Target, a DUF1934 family protein: MDIDIHVLQSITTEEDTETFEINTVGQLVDKQHSYITYTETLDDITTNVRVKLEKNRIRIRRIGELSMDFLFVPTETTQNIYHMANQKAVMDITTNQLVIKREDRAGHIYIQYSITTNNTVIGTYSYELTYKERA

Starting design, a 78-residue minibinder: KIKFTKKEKKQLIRYAQKFMEILQSFSKGELKEGPYTLSFELKGKKYKFKMKVKDGKLKIEKSAESFPILRILLRMLR

Co-folded model of the target and the binder:
């Protein structure tokens, strides 16, 4: 199913919040789980994004020059993988809030998370995706 | 709305790698106490990004010089 996608993301540090917005077209595929796919360009860097929706968790993969595979589980800290050129790094992701609202031809997801290391917060993020079937 | 050349994108990825290496070493308890500085150049301007390890904590120094670079690194790690 072709969908119109609006993504609003934020990055918060101690004293500042930056937001950025993406409007694009993507695909929704319903199998055993629901998958949303779209292409993202930010700072002239393009990645292919796959969002896997489960009952109470979300998995986001970005594939490009810098790739990531994040698993978001409400109120938990997960270990997640970055690929940078030929190197792999593992970072802790703490999911502070996760919301999934789905209707037949539209939906909304919201994830608030932090990248942490040994309980030090490196950055705090939000990811909000709203989609609707294309006319 | 900043555009980066292919060479600049490769350089940003290398800086992100160096930042991640410090974070990984800290997570493993392998980073000694004291200051750590990443120095780099982007679009002809030089930047310093400073961190400090003390009492088992990693602290990122925020300044007018380091703040734009921290934003870029955090955007790349999202």
């Amino acid at each position: 199913m072709d969908i119109d996608i609006h993504v609003l993301q934020s990055i918060t540090t101690e004293e500042d919040t930056e937001t950025f917005e993406i409007n694009t077209v993507g695909q929704l595929v319903d199998k055993q789980h629901s998958y949303i796919t779209y292409t993202e360009t930010l700072d002239d860097i393009t990645t292919n994004v796959r969002v896997k929706l489960e009952k109470n968790r979300i998995r986001i993969r970005r594939i490009g020059e810098l790739s990531m595979d994040f698993l978001f589980v409400p109120t938990e800290t997960t270990q997640n993988i970055y690929h940078m050129a030929n190197q792999k790094a593992v970072m802790d992701i703490t999911t502070n809030q996760l919301v999934i609202k789905r209707e037949d031809r539209a939906g909304h997801i919201y994830i608030q998370y932090s990248i942490t290391t040994n309980n030090t917060v490196i950055g705090t993020y939000s990811y909000e995706l709203t989609y609707k079937e294309r006319a | 709305k900043i555009k980066f050349t292919k060479k600049e994108k490769k350089q940003l990825i290398r800086y992100a790698q160096k930042f991640m290496e410090i974070l990984q070493s800290f997570s493993k308890g392998e980073l000694k106490e004291g200051p750590y500085t990443l120095s780099f150049e982007l679009k002809g301007k030089k930047y310093k990004f400073k961190m400090k390890v003390k009492d088992g904590k990693l602290k990122i120094e925020k300044s007018a010089e380091s703040f734009p670079i921290l934003r870029i690194l955090l955007r790349m790690l999202r």

The site is made mostly of target strands. Binder helix 1 lies over target Y82, M84, A89, M91 and I122. Helix 2 and the binder's C-terminus meet target I11, F20 and Y125, along with the acidic D16, E18, E40 and D43. All structures and outcomes here are predicted by models, and none has been checked by experiment.

The first candidate carries R71H, replacing a helix 2 arginine that forms a salt bridge with target D16. Computed binding is about level with the start, which remains the running best. The histidine rests against target T13 and D16 and hydrogen-bonds to E18, which may make up for the lost bridge.

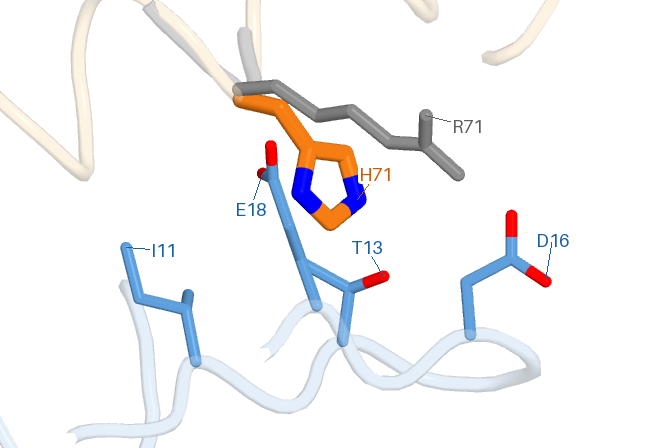
R71H beside target T13, D16 and E18, with the old side chain gray, the new one orange and target residues blue. These views use one predicted model apiece and draw its polar contacts as dashes; the text counts only contacts that most of the models share.

I2M/Q24N changes a loop isoleucine that grazes target D43 and D44, and a helix 1 glutamine that contacts target A89 and hydrogen-bonds to the V90 backbone. It performs much like the start in silico. M2 finds no steady partner and N24 only brushes target V90, so that hydrogen bond appears dispensable.

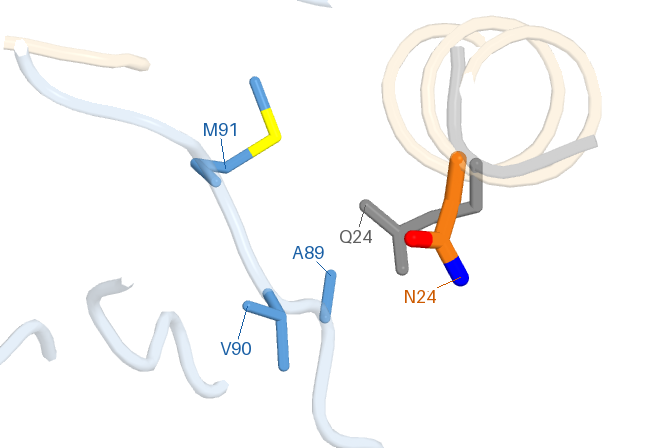
Q24N with target A89, V90 and M91.

In E21P/F67S, the helix 1 glutamate scarcely reaches target Q87, while the helix 2 phenylalanine leans on target D16. Computed binding goes down. S67 makes no steady contact, and binder F4, F19 and S27 each lose an interaction. Proline may disturb helix 1, but its effect cannot be separated from the loss of the ring.

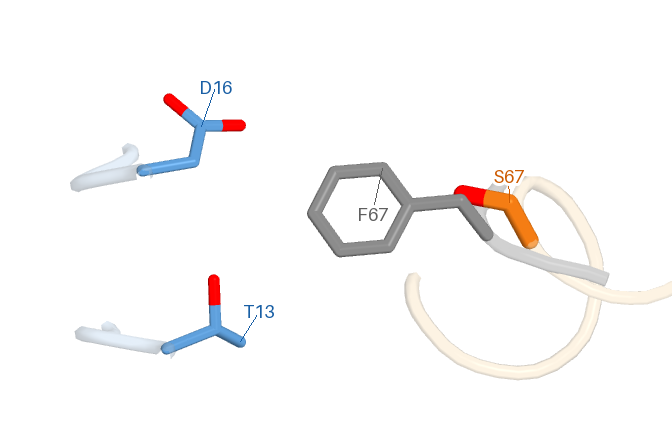
F67S near target T13 and D16.

L58E/R78M alters a strand leucine that skims target T120 and I122, and the terminal arginine. That arginine pairs with target E40, hydrogen-bonds to Q9 and lies against F20, L42 and Y125. The candidate is a far poorer predicted binder. It cannot be placed reliably on the target, so its contacts are unknown. Losing the arginine's network is a plausible cause, though a charge at binder position 58 could also upset the fold.

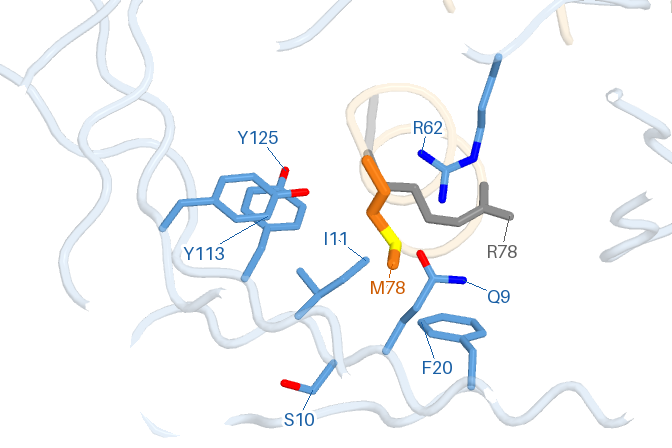
R78M among target Q9, F20, R62 and Y125.

M20G/L23I falls in helix 1, where the methionine covers target Y82, M84, A89 and M91, and the leucine meets target M91 and I122. The pair underperforms in silico. G20 hardly reaches the surface, I23 sits on target T117 and I122, and binder Q17 and L77 lose hydrogen bonds. Glycine probably leaves a hydrophobic gap and loosens the helix, although I23 may contribute.

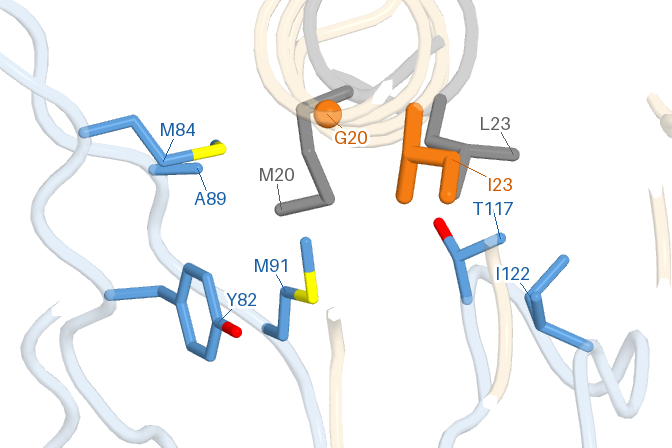
M20G/L23I with target Y82, M84, M91, T117 and I122.

M20I changes that same methionine on its own. Computed binding goes up, and this becomes the running best. I20 keeps target Y82 and M84 and trades A89 and M91 for L66, while binder M76 moves from target L66 to I45. A compact, branched hydrophobe may fill this space with less flexibility to give up on binding.

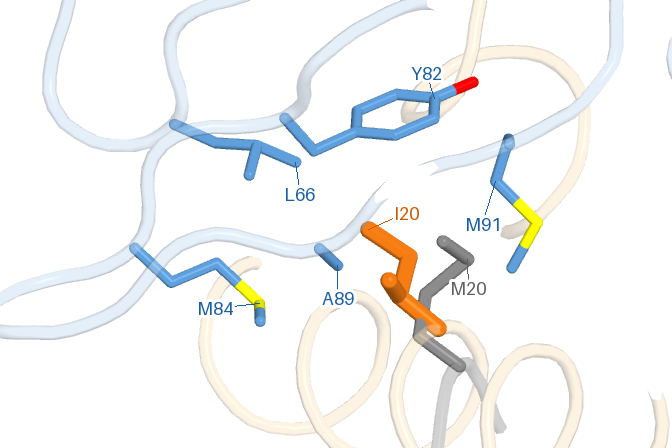
M20I with target L66, Y82, M84, A89 and M91.

With M20I carried forward, M76F replaces the helix 2 methionine now resting on target I45. The result is inferior by the score. F76 still meets I45, but binder F4 and R78 lose their hydrogen bonds to target D44 and Q9, and binder R75 leaves target L42. The rigid ring may push nearby residues out of position.

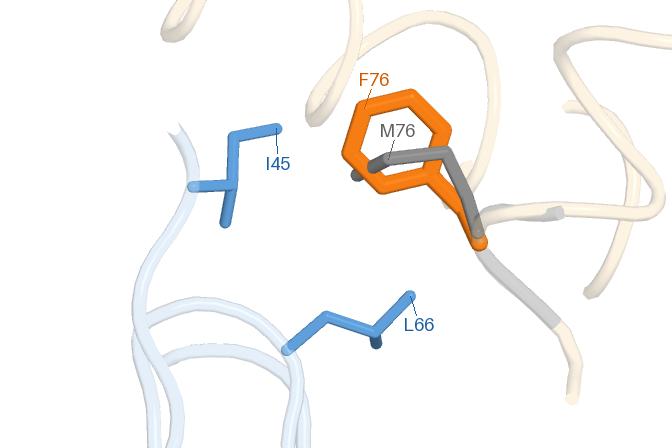
M76F beside target I45 and L66.

S27R/F67R replaces a helix 1 serine whose backbone hydrogen-bonds to target N118, and the phenylalanine that now touches target E15. It outperforms the running best in silico, and both mutations are carried forward with M20I. R27 keeps the backbone bond, lies along target V90 and forms a salt bridge with target D92, while R67 only grazes E15. The new bridge is the likelier explanation, though neither mutation is tried alone.

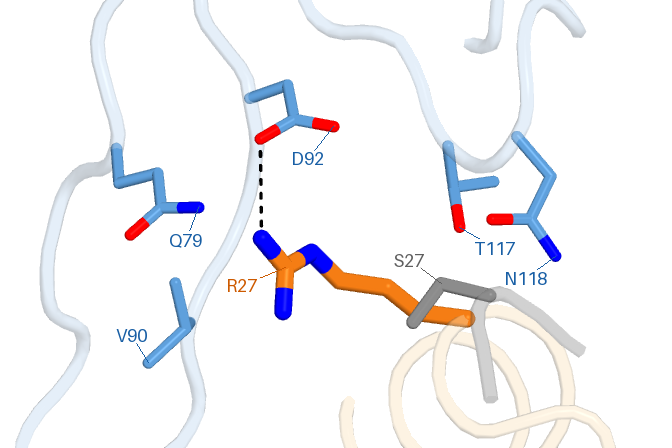
S27R with target V90, D92 and N118.

L77I changes a helix 2 leucine that holds target Y82 through packing and a backbone hydrogen bond. Computed binding hardly moves, so the leucine stays. I77 keeps both interactions and adds target I115, suggesting that either aliphatic shape fits.

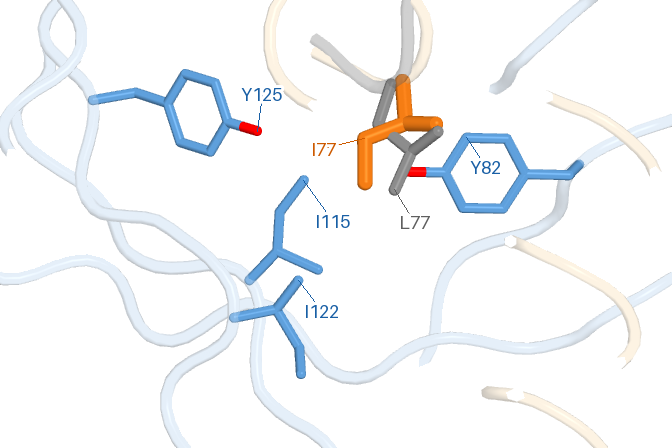
L77I among target Y82, I115 and Y125.

M76A/L77I repeats that mutation and also shortens the methionine lying on target I45. By the score, it roughly ties the running best. A76 only skims target L66 and M68, and I77 behaves as before. The methionine's packing seems to add little, and this position appears to accept a small side chain more readily than a ring.

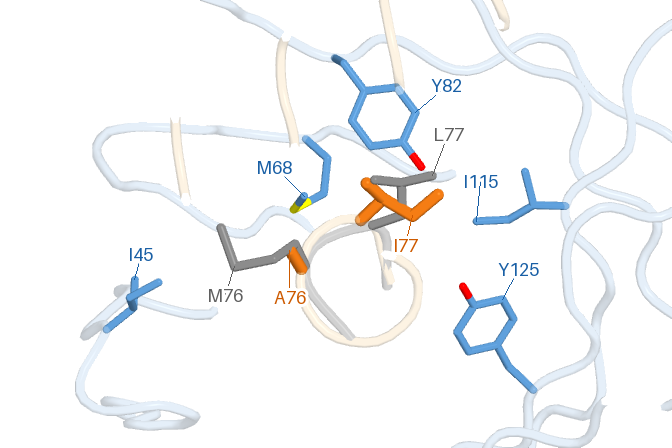
M76A/L77I with target I45, M68, Y82 and I115.

G29K adds a side chain at a binder loop position with no steady target contact. The candidate is a comparable predicted binder. The lysine just brushes target N118, probably too lightly to matter.

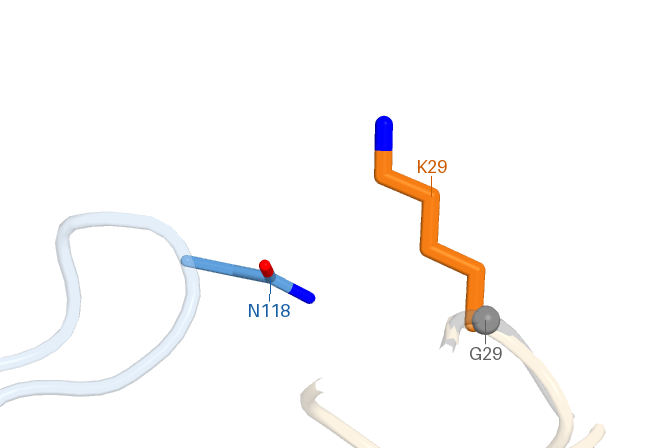
G29K near target N118.

E21R/F26V changes two helix 1 residues. In the running best, the glutamate hydrogen-bonds to target Q87, and the phenylalanine covers target T117 and N118, with a backbone bond to the latter. Computed binding holds steady. R21 keeps the Q87 bond, while V26 largely loses touch. New backbone bonds from binder R27 and G56 to target T117 and N118 may compensate.

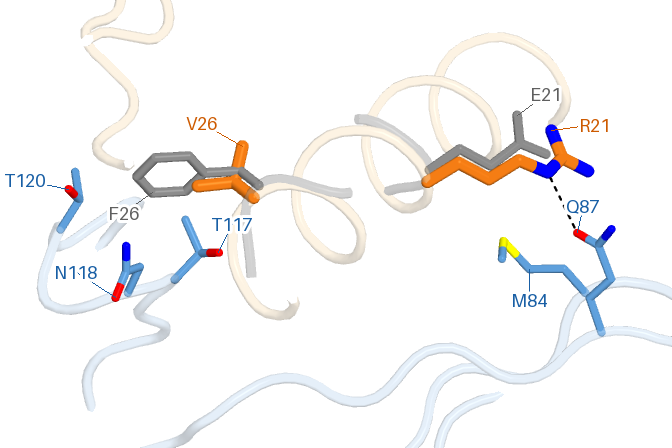
E21R/F26V with target Q87, T117 and N118.

S25K/G29K puts lysines at a helix 1 position and the nearby loop position, neither of which engages the target. There is no clear difference in silico. K25 finds no partner and K29 again grazes target N118, so positive charge without an acidic partner seems to offer little.

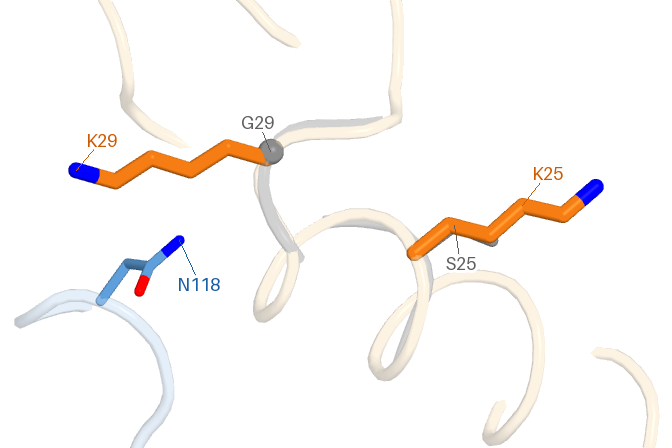
S25K/G29K near target N118.

R67M/L77G replaces an arginine at the fringe of target E15 and the leucine on target Y82. This is a poorer predicted binder. Both new residues make only glancing contact, the backbone bond to Y82 disappears, and binder I20 and L23 come away from target L66 and M91. Glycine likely leaves a cavity and weakens helix 2, though R67M may share the blame.

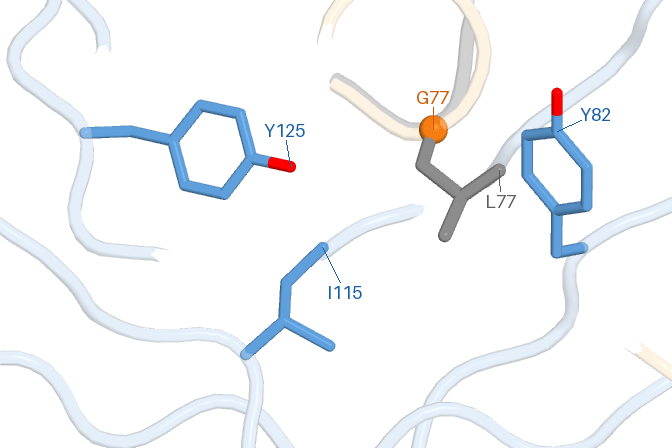
L77G with target Y82, I115 and Y125.

Q24N/K62E shortens the glutamine bonded to the target V90 backbone and reverses the charge of a loop lysine paired with target E14. Computed binding is essentially unchanged. This time N24 keeps the hydrogen bond, while E62 sits near the like charges of target E14 and E15. The lost salt bridge may be too exposed to solvent to count for much.

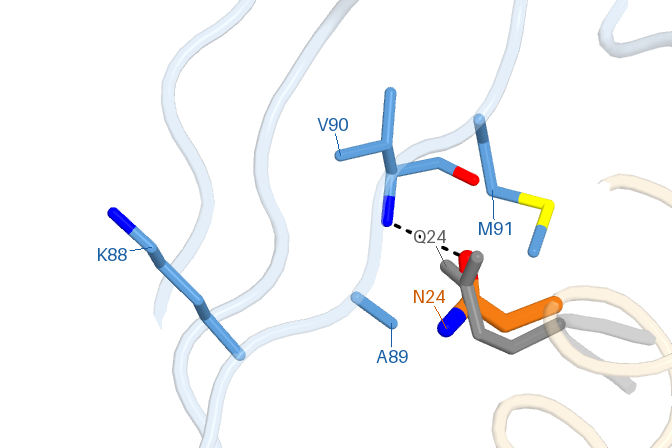
Q24N beside target K88, A89, V90 and M91.

Q17H/L77R changes a helix 1 glutamine resting on target M84, together with the leucine on target Y82. Computed binding goes down sharply, and the binder shifts on the target. H17 hydrogen-bonds to Y82 and R77 reaches target F70 and Y113, but binder I20 and L23 lose target L66 and M91. A long, charged side chain in a hydrophobic spot probably forces the move, although H17 cannot be ruled out.

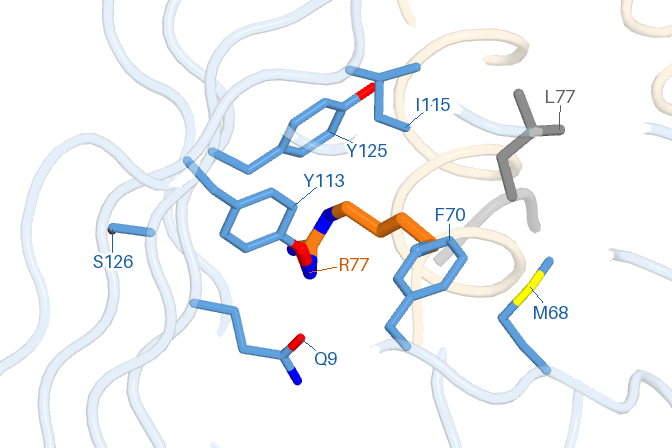
L77R among target F70, Y113 and I115, with the old binder laid onto the new pose.

Q24N/L74M combines the shorter amide by target V90 with a change to the helix 2 leucine that covers target I11, I122 and G123. It is on a par with the running best by the score. N24 retains its contacts. M74 keeps target I11, I122 and a backbone bond to Y125, and also presses against T13 and Y125, so another sizeable hydrophobe appears to serve.

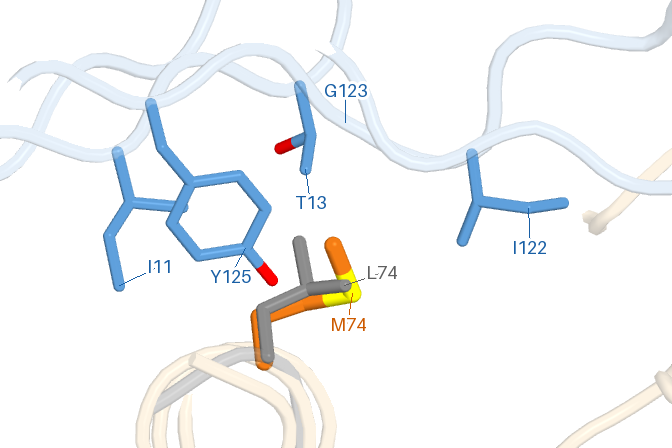
L74M with target I11, T13, I122 and Y125.

Q24V removes the amide from the residue that touches target A89 and bonds to the V90 backbone. Performance in silico is about the same. The valine settles against target A89 and M91, and this hydrophobic contact may offset the missing bond.

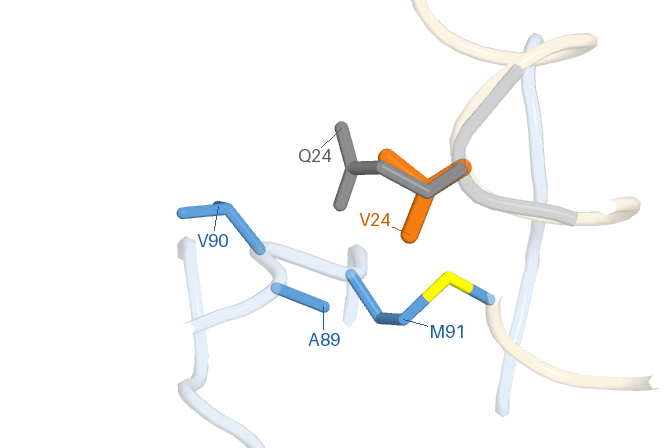
Q24V with target A89, V90 and M91.

R14D reverses the charge of a helix 1 arginine that has no steady target partner. Computed binding stays about where it is. The aspartate has no partner either, consistent with a position outside the interface.

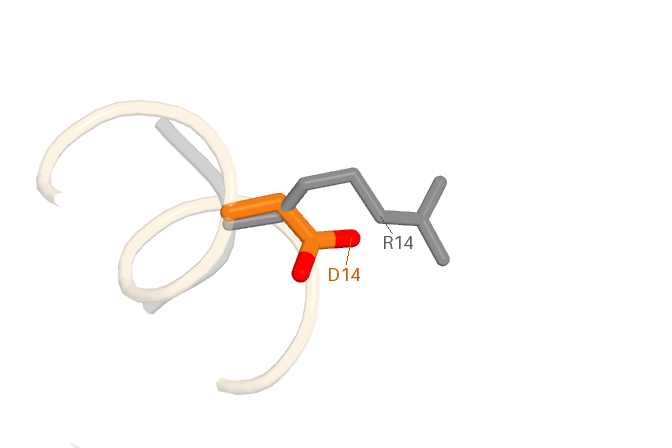
R14D, with no target residue close enough to be drawn.

The best design overall carries M20I/S27R/F67R and is a better predicted binder than the start, with a confidently modelled interface: KIKFTKKEKKQLIRYAQKFIEILQSFRKGELKEGPYTLSFELKGKKYKFKMKVKDGKLKIEKSAESRPILRILLRMLR

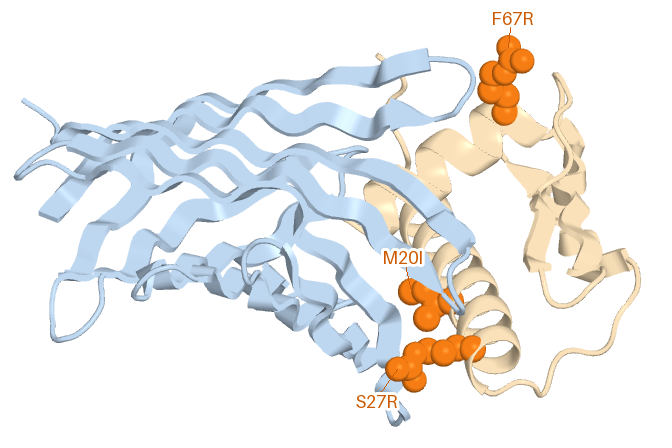
The final complex, with the target pale blue, the binder pale orange and the side chains of M20I/S27R/F67R as orange spheres.

The predictions favor a binder that covers this target's hydrophobic strands and pairs arginines with the acids around them. On helix 1, they favor isoleucine at position 20 against target L66, Y82 and M84, with binder L23 over target M91 and I122. Arginine at 27 reaches target D92, though its benefit is seen only alongside F67R. On helix 2, position 74 takes leucine or methionine, and 77 takes leucine or isoleucine. Binder R75, which is never varied, pairs with target E18 and D43, and binder R78 pairs with target E40 and looks worth keeping.

Binder positions 2, 14, 24, 25, 26, 29, 62 and 71 tolerate the substitutions tried. The predictions disfavor phenylalanine at 76. On the evidence of paired mutations, they also argue against glycine at 20 or 77, arginine at 77, proline within helix 1, and putting a charge at 58 while removing R78.